The target was Tum1, a probable 3-mercaptopyruvate sulfurtransferase from Schizosaccharomyces pombe. The site was built mostly from loops, with some helical residues, and mixed hydrophobic side chains with polar and charged ones.

Target sequence: MFSVGKKISFILPIKGVLQKLKDNAQKTVLLDATWYLPTDTKNGKKEYLESRLPGAQYFDIDEAKDHKNPLPHMLPPADEFASYVGKLGIDRNTNVIIYDRKGFFSSPRVFWTFKVFGHEHVFLFPNAFNAWKTEGLELETGEPRTPKPVVYEGAKLNKDLVASFDDIVKVIESPDAAGVHIVDARAHERFLGNVPESRPGLASGHIPTSINIPFTETTAAGITAPKPEEDLEKVFSSHGLTDKSVPIITSCGSGVTASVLFAALKECGFKDVRVYDESWSGYGKRANEDSSLLATGP

Starting sequence of the 80-residue minibinder: DKYVRIRISGVDPELLRKFAEEVQRIAEKYGVKVEIYVDGDTIEITLRGLSEDTAEWLIWELRFLAYELGIKVEVEFRKE

Modelled complex:
């Protein structure tokens, strides 16, 4: 028996996770992608070293980045991505299941990163620790398992999933012809330009033509999981996003919460979604130097 | 009775007002009562009528909001 017309979801409940972990036909690696705000007292790597889902490897967003770019969290070069994940025991045929301790906060960024480099067997496991505990399963403690490094072949940036600054400029210069929605995941007051940015040199406001959907509108309470698909569709339609064939570019402060929107949109069947990796960290500097790039207010 | 308390000082009054407005919107989403007290340049916001699970979720969301707005906050959860 199968569901006619239902798409296969990349967001897995615990039973789907357990099924893939038991499957001998294809290797599965769990990734702990826990990342906290700089002002948070918690540290994702420290927590991973104390306990984790059995066999999980840690994916460090602050390590797996373009170290030559001063902007935060920029995608690494493809060869550096390949080297990084290969050291975690991940090759192109590996099922990768990504969780974070918050539930649905930083794991979508890592999900997007894998998709960008052409990894198709990648999945999200929201609310992982609570689901694990409820199933009566034990965490792994002590020294993390050391994976056998493998070669990751064929990592290549998929430009259909990444927006550049030039892509943004094309949209704002010809909004009717572009037919693209730019969606800002930041808090409403930052979008309006009503509060100063915490980092110096960034303009206060938003990309002209963009709409604001703070990423928490798409998550369950506590950011533990995405909202159910039906509720996500209501959120998007209330902001005018009803035609699933229209291209969307998501943005935020540095690309992390824009990836939450990316995952939520893809779950709802939006076909053409890209993340603007620079986000406000890069754009805001340019908008501070060129007011034609800046909008404020609703 | 359980409550979350947020204490903020040394913040521009306009920014503080906007923060308090956003706190009220978040609290309404969870069905939580909000009490706001102002003493000079210090504001104290107390959120009542919540479970421990709701408090955990609210604290994180409020700290995220504070981070986004560049506000330093002291957050406390207590059982009376």

All structures and binding outcomes described here were computed, and none was measured. The starting design had no reliable placement on the target. Each variant was compared with the parent sequence, meaning the best design up to that point, and all substitutions were in the binder.

L15E+L65W replaced a leucine in each of the binder's two helices, neither with assignable target contacts. Predicted binding was judged equally poor. The variant also lacked a reliable placement, so contacts offered no explanation, and the starting design remained the parent sequence.

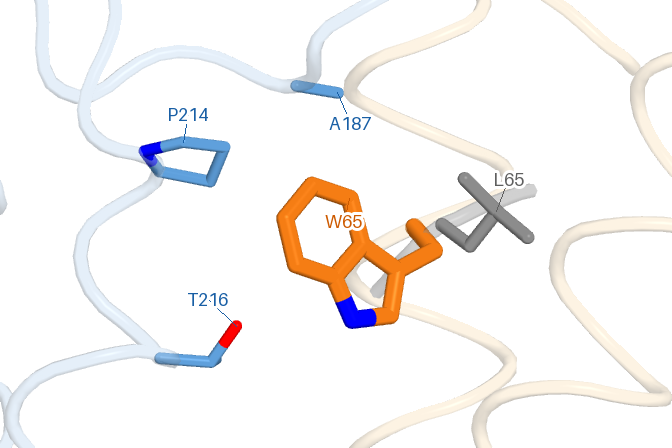
L65W is shown with target A187, P214 and T216, with the old side chain in gray, the new one in orange and target residues in blue. Only one of the repeated predictions is pictured each time, with dashes for its possible hydrogen bonds; the text counts only contacts that most of the models share.

W60F+F64W exchanged two aromatic residues one turn apart on helix 2, where contacts were still undefined. The computed verdict was an improved binder, and both substitutions were carried forward. The binding geometry remained uncertain. Moving the larger ring along the helix may have improved the shape of that face, but the two effects could not be separated.

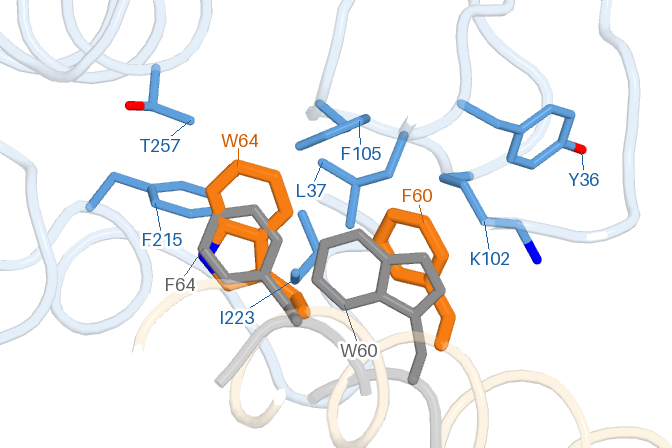
W60F+F64W is shown with target residues including Y36, L37, F105 and F215.

E22R+Q24I reversed a charge and removed an amide on helix 1, at positions with no established partners. The variant showed reduced binding in the prediction and was dropped. Without a dependable model of the complex, the loss could not be traced to a contact.

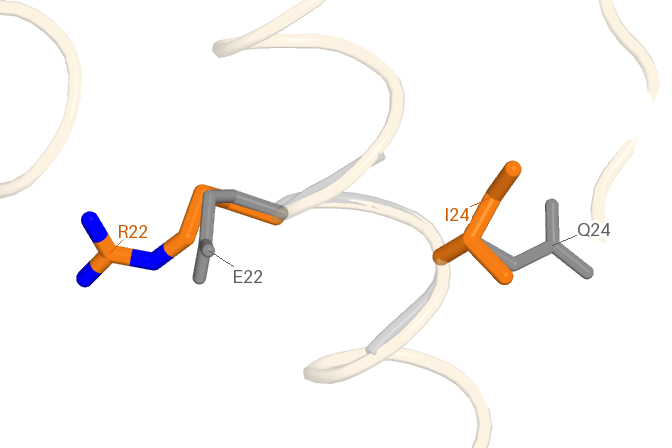
E22R+Q24I is shown with the old binder laid onto the new pose and no target residue close enough to draw.

L15I+K18M+F60M altered two residues of helix 1 and the new phenylalanine of helix 2, none with defined contacts. Modelled binding was judged worse, and the parent sequence stood. Placement was again unresolved. Losing a rigid ring or a positive charge could have mattered, as could introducing a branched isoleucine into a helix.

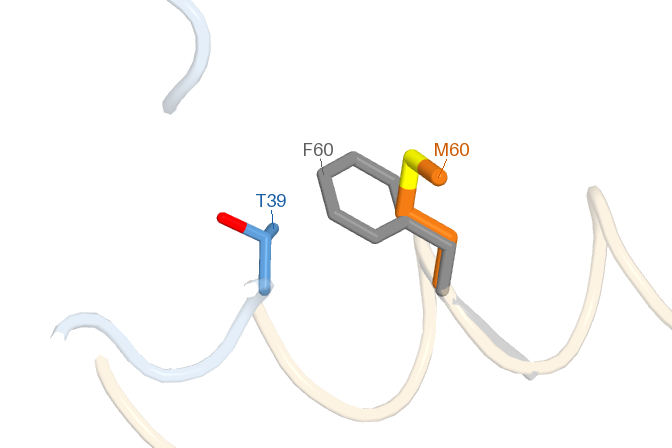
F60M is shown with target T39, with the old binder laid onto the new pose.

Q24I+D53E+G70D changed both helices and a loop, again at positions without known partners. The predicted verdict was a roughly equivalent binder, which was not kept and still had no settled position. Since Q24I was tolerated here, suspicion for the earlier loss fell more on E22R, although neither was tested alone.

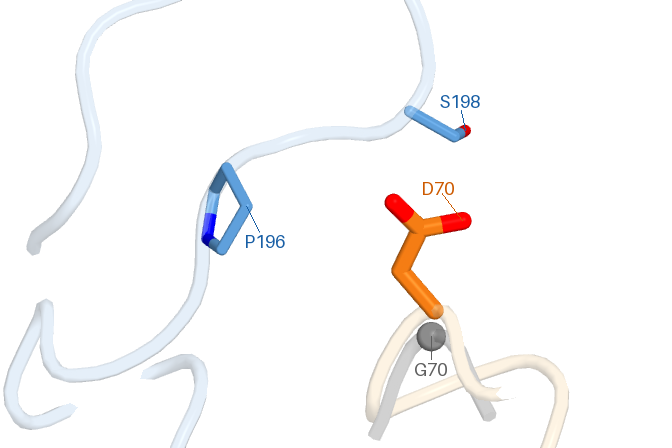
G70D is shown with target P196 and S198.

D39E+T42K+E61Y changed strands 2 and 3 and a glutamate on helix 2, none of which had assignable contacts. The variant showed greatly improved predicted binding and became the parent sequence. The binder now took up a defined position, with its Y61 resting against target T216, while its E39 and K42 made no consistent target contact. Replacing a carboxylate, which is costly to bury, with a ring beside binder F60 and W64 plausibly completed an aromatic binding face. The strand substitutions may also have contributed.

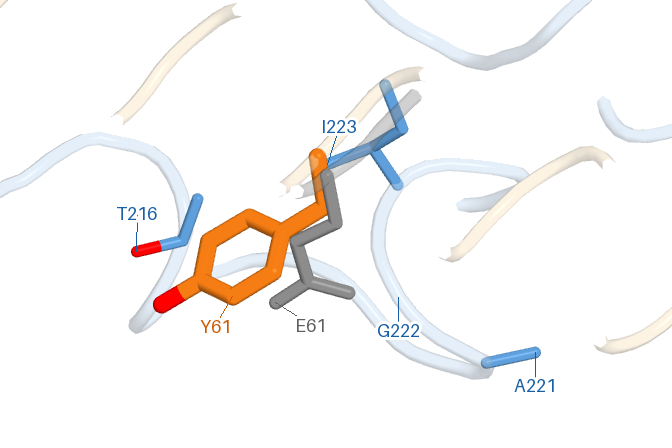
E61Y is shown with target T216, A221, G222 and I223.

T54E put a charge on helix 2 in place of a threonine with no lasting target contact. Computed binding was judged slightly worse, and the substitution was discarded. The glutamate found no partner either. Binder E56 gained a salt bridge to the target's K42, but binder W57 lost target T224, and binder R63 lost its packing and salt bridge with target D40. A small shift of the helix may have been responsible.

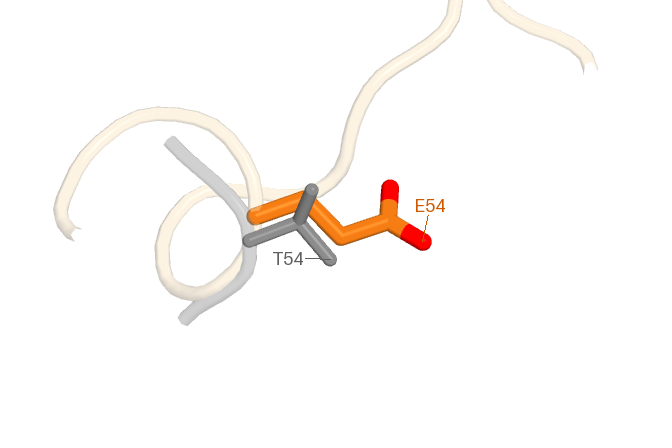
T54E is shown with no target residue near enough to draw.

E56Y+F60Y+W64T replaced three residues of helix 2. In the parent sequence, E56 formed a salt bridge with target K102, F60 lay against target Y36, K102, F105 and I223, and W64 fitted against target L37, F105, A187, F215 and T216. The modelled verdict was a severely impaired binder, and the variant was rejected. It no longer held a reliable position. Threonine probably could not cover the surface that tryptophan had occupied, though the lost salt bridge and the extra hydroxyl at position 60 were also possible causes.

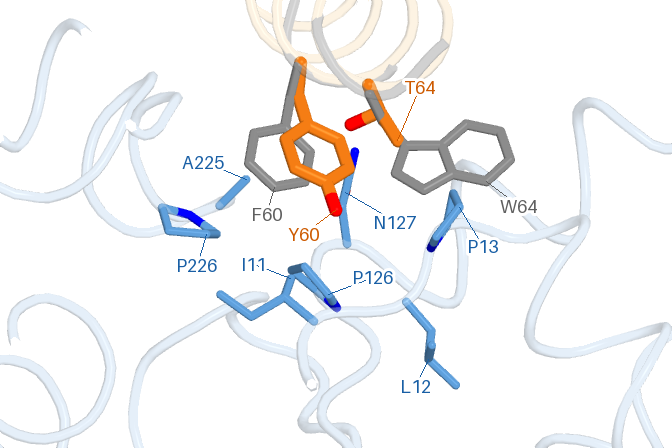
F60Y+W64T is shown with target residues including I11, P126, N127 and P226, with the old binder laid onto the new pose.

V32I+G40N+V75I changed two loop residues and one in strand 4, none of which consistently engaged the target. The variant showed essentially unchanged predicted binding and was not retained. The new side chains likewise stayed out of the interface. Binder L15 gained contact with target E189, and binder W64 with target R186. The W57 and R63 contacts lost with T54E disappeared again, suggesting that they were dispensable or could be offset.

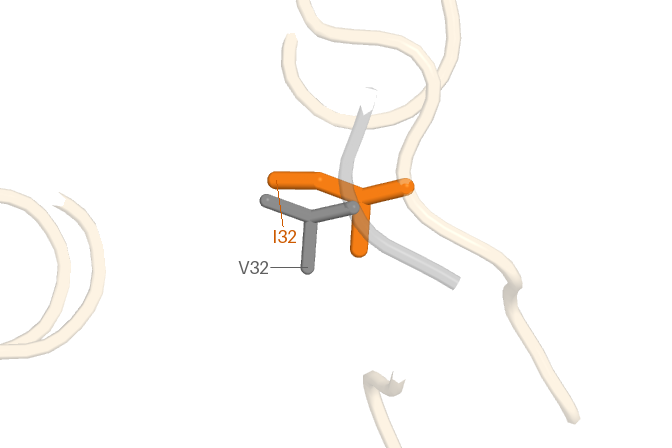
V32I is shown with no target residue within drawing range.

V11M+G40N+D53Y replaced two loop residues without steady target contacts and a helix 2 aspartate that formed a salt bridge with target K133. Predicted binding was judged better, and all three substitutions entered the parent sequence. Y53 lay against target N127, N130 and T224 and hydrogen-bonded to N127 and T224. Binder L15 also reached target E189, and binder Y61 reached target I223. Tyrosine probably suited this polar patch by offering both a broad ring and a hydroxyl. M11 and N40 found no target partners, but indirect effects were not excluded.

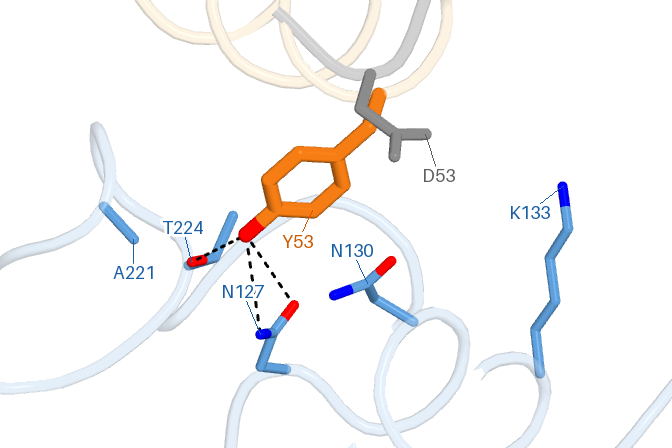
D53Y is shown with target N127, N130, K133, A221 and T224.

K29E reversed the charge of a helix 1 residue with no regular target partner. The computed verdict was a comparable binder, and the parent sequence was unchanged. E29 also went unpaired, which probably explained the tolerance. The hydrogen bond from binder Y30 moved from the backbone of target G222 to that of A221, and binder Y61 gained contact with G222. Binder Y53 lost its packing with target N127 and its hydrogen bond to T224, at no evident net cost.

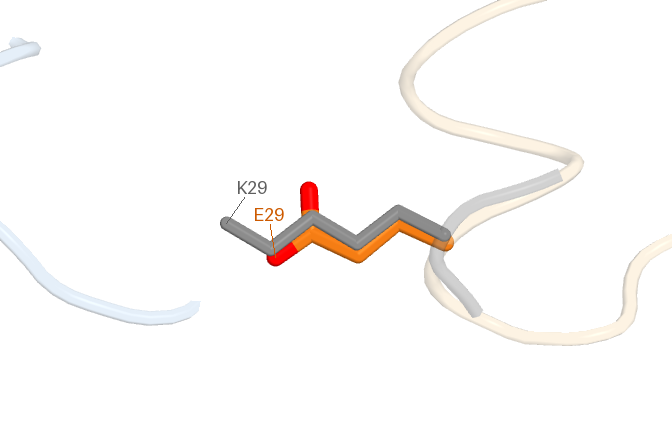
K29E is shown with no target residue close enough to include.

K33E+E44T altered charged residues on strands 2 and 3, neither in steady contact with the target. The variant showed about the same modelled binding and was set aside. Neither replacement engaged the target. Binder Y30 lost its backbone hydrogen bond, and binder Y61 and R63 lost packing against target I223 and D40, respectively, so these interactions appeared to be secondary.

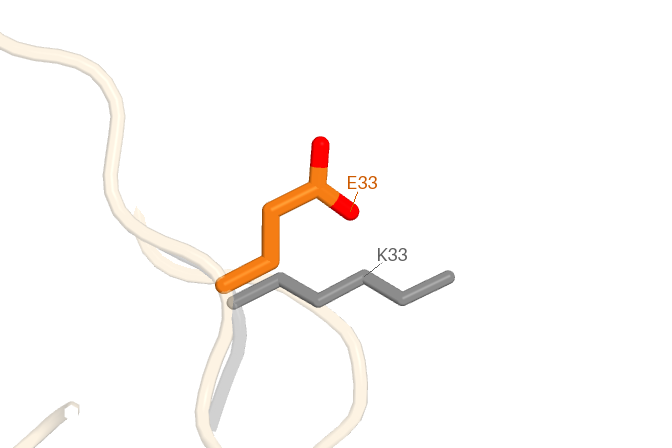
K33E is shown with no target residue near enough to appear.

L69M replaced a helix 2 leucine that leaned against target E189. Predicted binding was judged about equal, and leucine was kept. Methionine only grazed target E189 and V195. Binder W64 gained target R186, binder Y61 lost target I223, and binder Y30 switched to the backbone of target A221. Close packing at position 69 seemed to matter little.

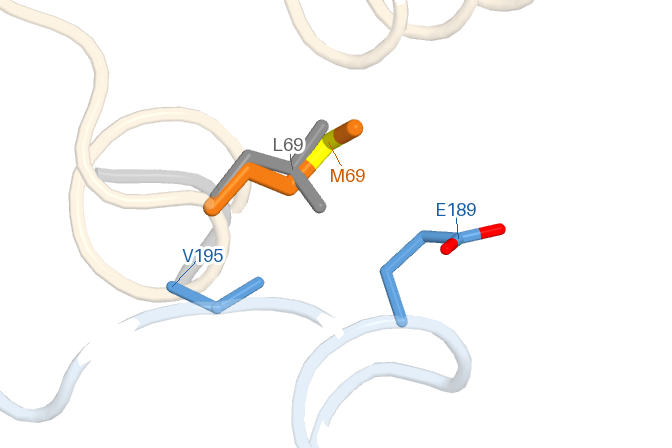
L69M is shown with target E189 and V195.

T46V+L69M paired the same replacement beside target E189 with a change to a strand 3 threonine that lacked a target partner. The modelled verdict was again an equivalent binder, and neither substitution was adopted. V46 made no lasting contact, and M69 brushed the same residues as before. Binder Y30 and Y61 behaved as with L69M alone, while binder Y53 lost its hydrogen bond to target T224. The valine apparently added nothing.

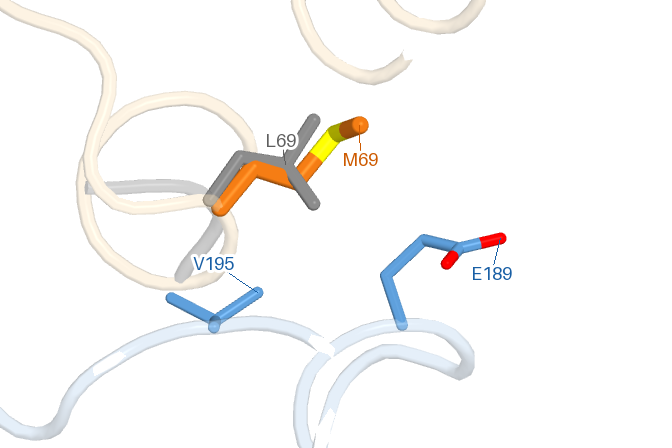
L69M is shown in the T46V+L69M variant, with target E189 and V195.

D12Q+Y30F replaced a loop aspartate that lightly touched target N194 and the tyrosine that hydrogen-bonded to the backbone of target G222. The variant showed reduced predicted binding and was rejected. Q12 only skimmed target N194, V195 and P196, while F30, lacking the hydroxyl, made marginal contact with G222. Binder Y53 and W64 lost packing against target N127 and T216, respectively, although binder E56 gained a salt bridge to target K42 and binder W57 reached target I223. The missing hydroxyl was a plausible but uncertain cause, since D12Q came with it and K33E+E44T had lost the same bond without penalty.

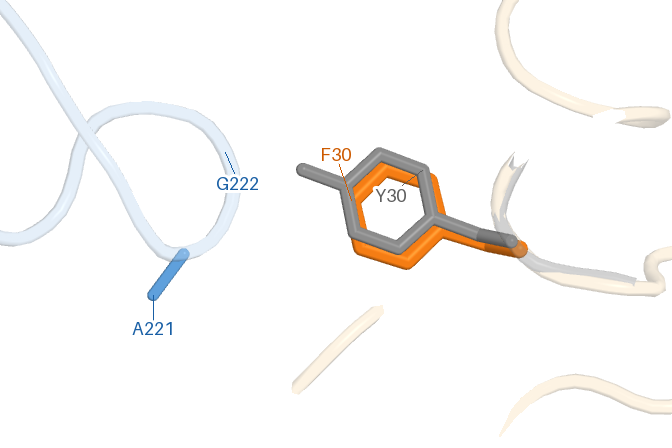
Y30F is shown with target A221 and G222.

The best design overall carried V11M+D39E+G40N+T42K+D53Y+W60F+E61Y+F64W. It was predicted to bind far better than the starting design, with a confidently modelled interface.

Final sequence: DKYVRIRISGMDPELLRKFAEEVQRIAEKYGVKVEIYVENDKIEITLRGLSEYTAEWLIFYLRWLAYELGIKVEVEFRKE

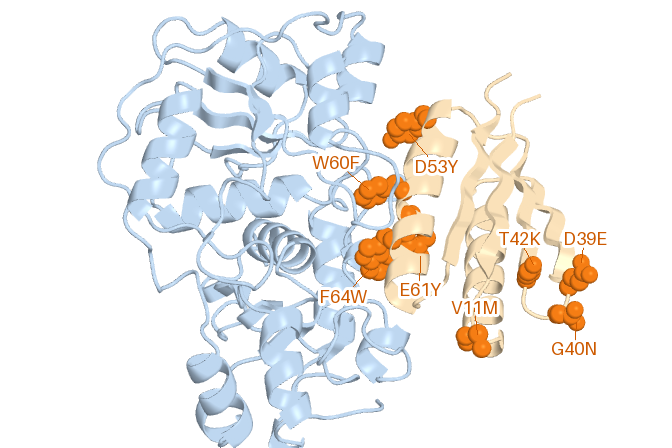
The whole final complex is shown with the target in pale blue, the binder in pale orange and the side chains that differ from the start as orange spheres.

The predictions favored a binder that presented an aromatic face along helix 2. At its center, F60 and W64 covered the hydrophobic surface around target Y36, L37, F105 and F215. Binder W57 and Y61 together met target T216 and the loop from A221 to T224, while binder Y67 met target L37 and T39. At binder position 53, the favored design had a tyrosine, able both to pack and to hydrogen-bond near target N127 and T224. These preferences were inferred from combined substitutions or, for W57 and Y67, from modelled contacts alone.

Complementary charges surrounded this face, with binder K18, E56, R63 and E68 paired with target E189, K102, D40 and R190, respectively. Binder L15 and L69 supplied aliphatic contacts near target E189, and binder Y30 offered a hydroxyl to the target backbone. The predictions disfavored combinations that removed a ring at binder position 60 or 64 or the hydroxyl at position 30 and, more mildly, a glutamate at position 54. Once the interface was defined, variants confined to positions outside it brought no predicted gain.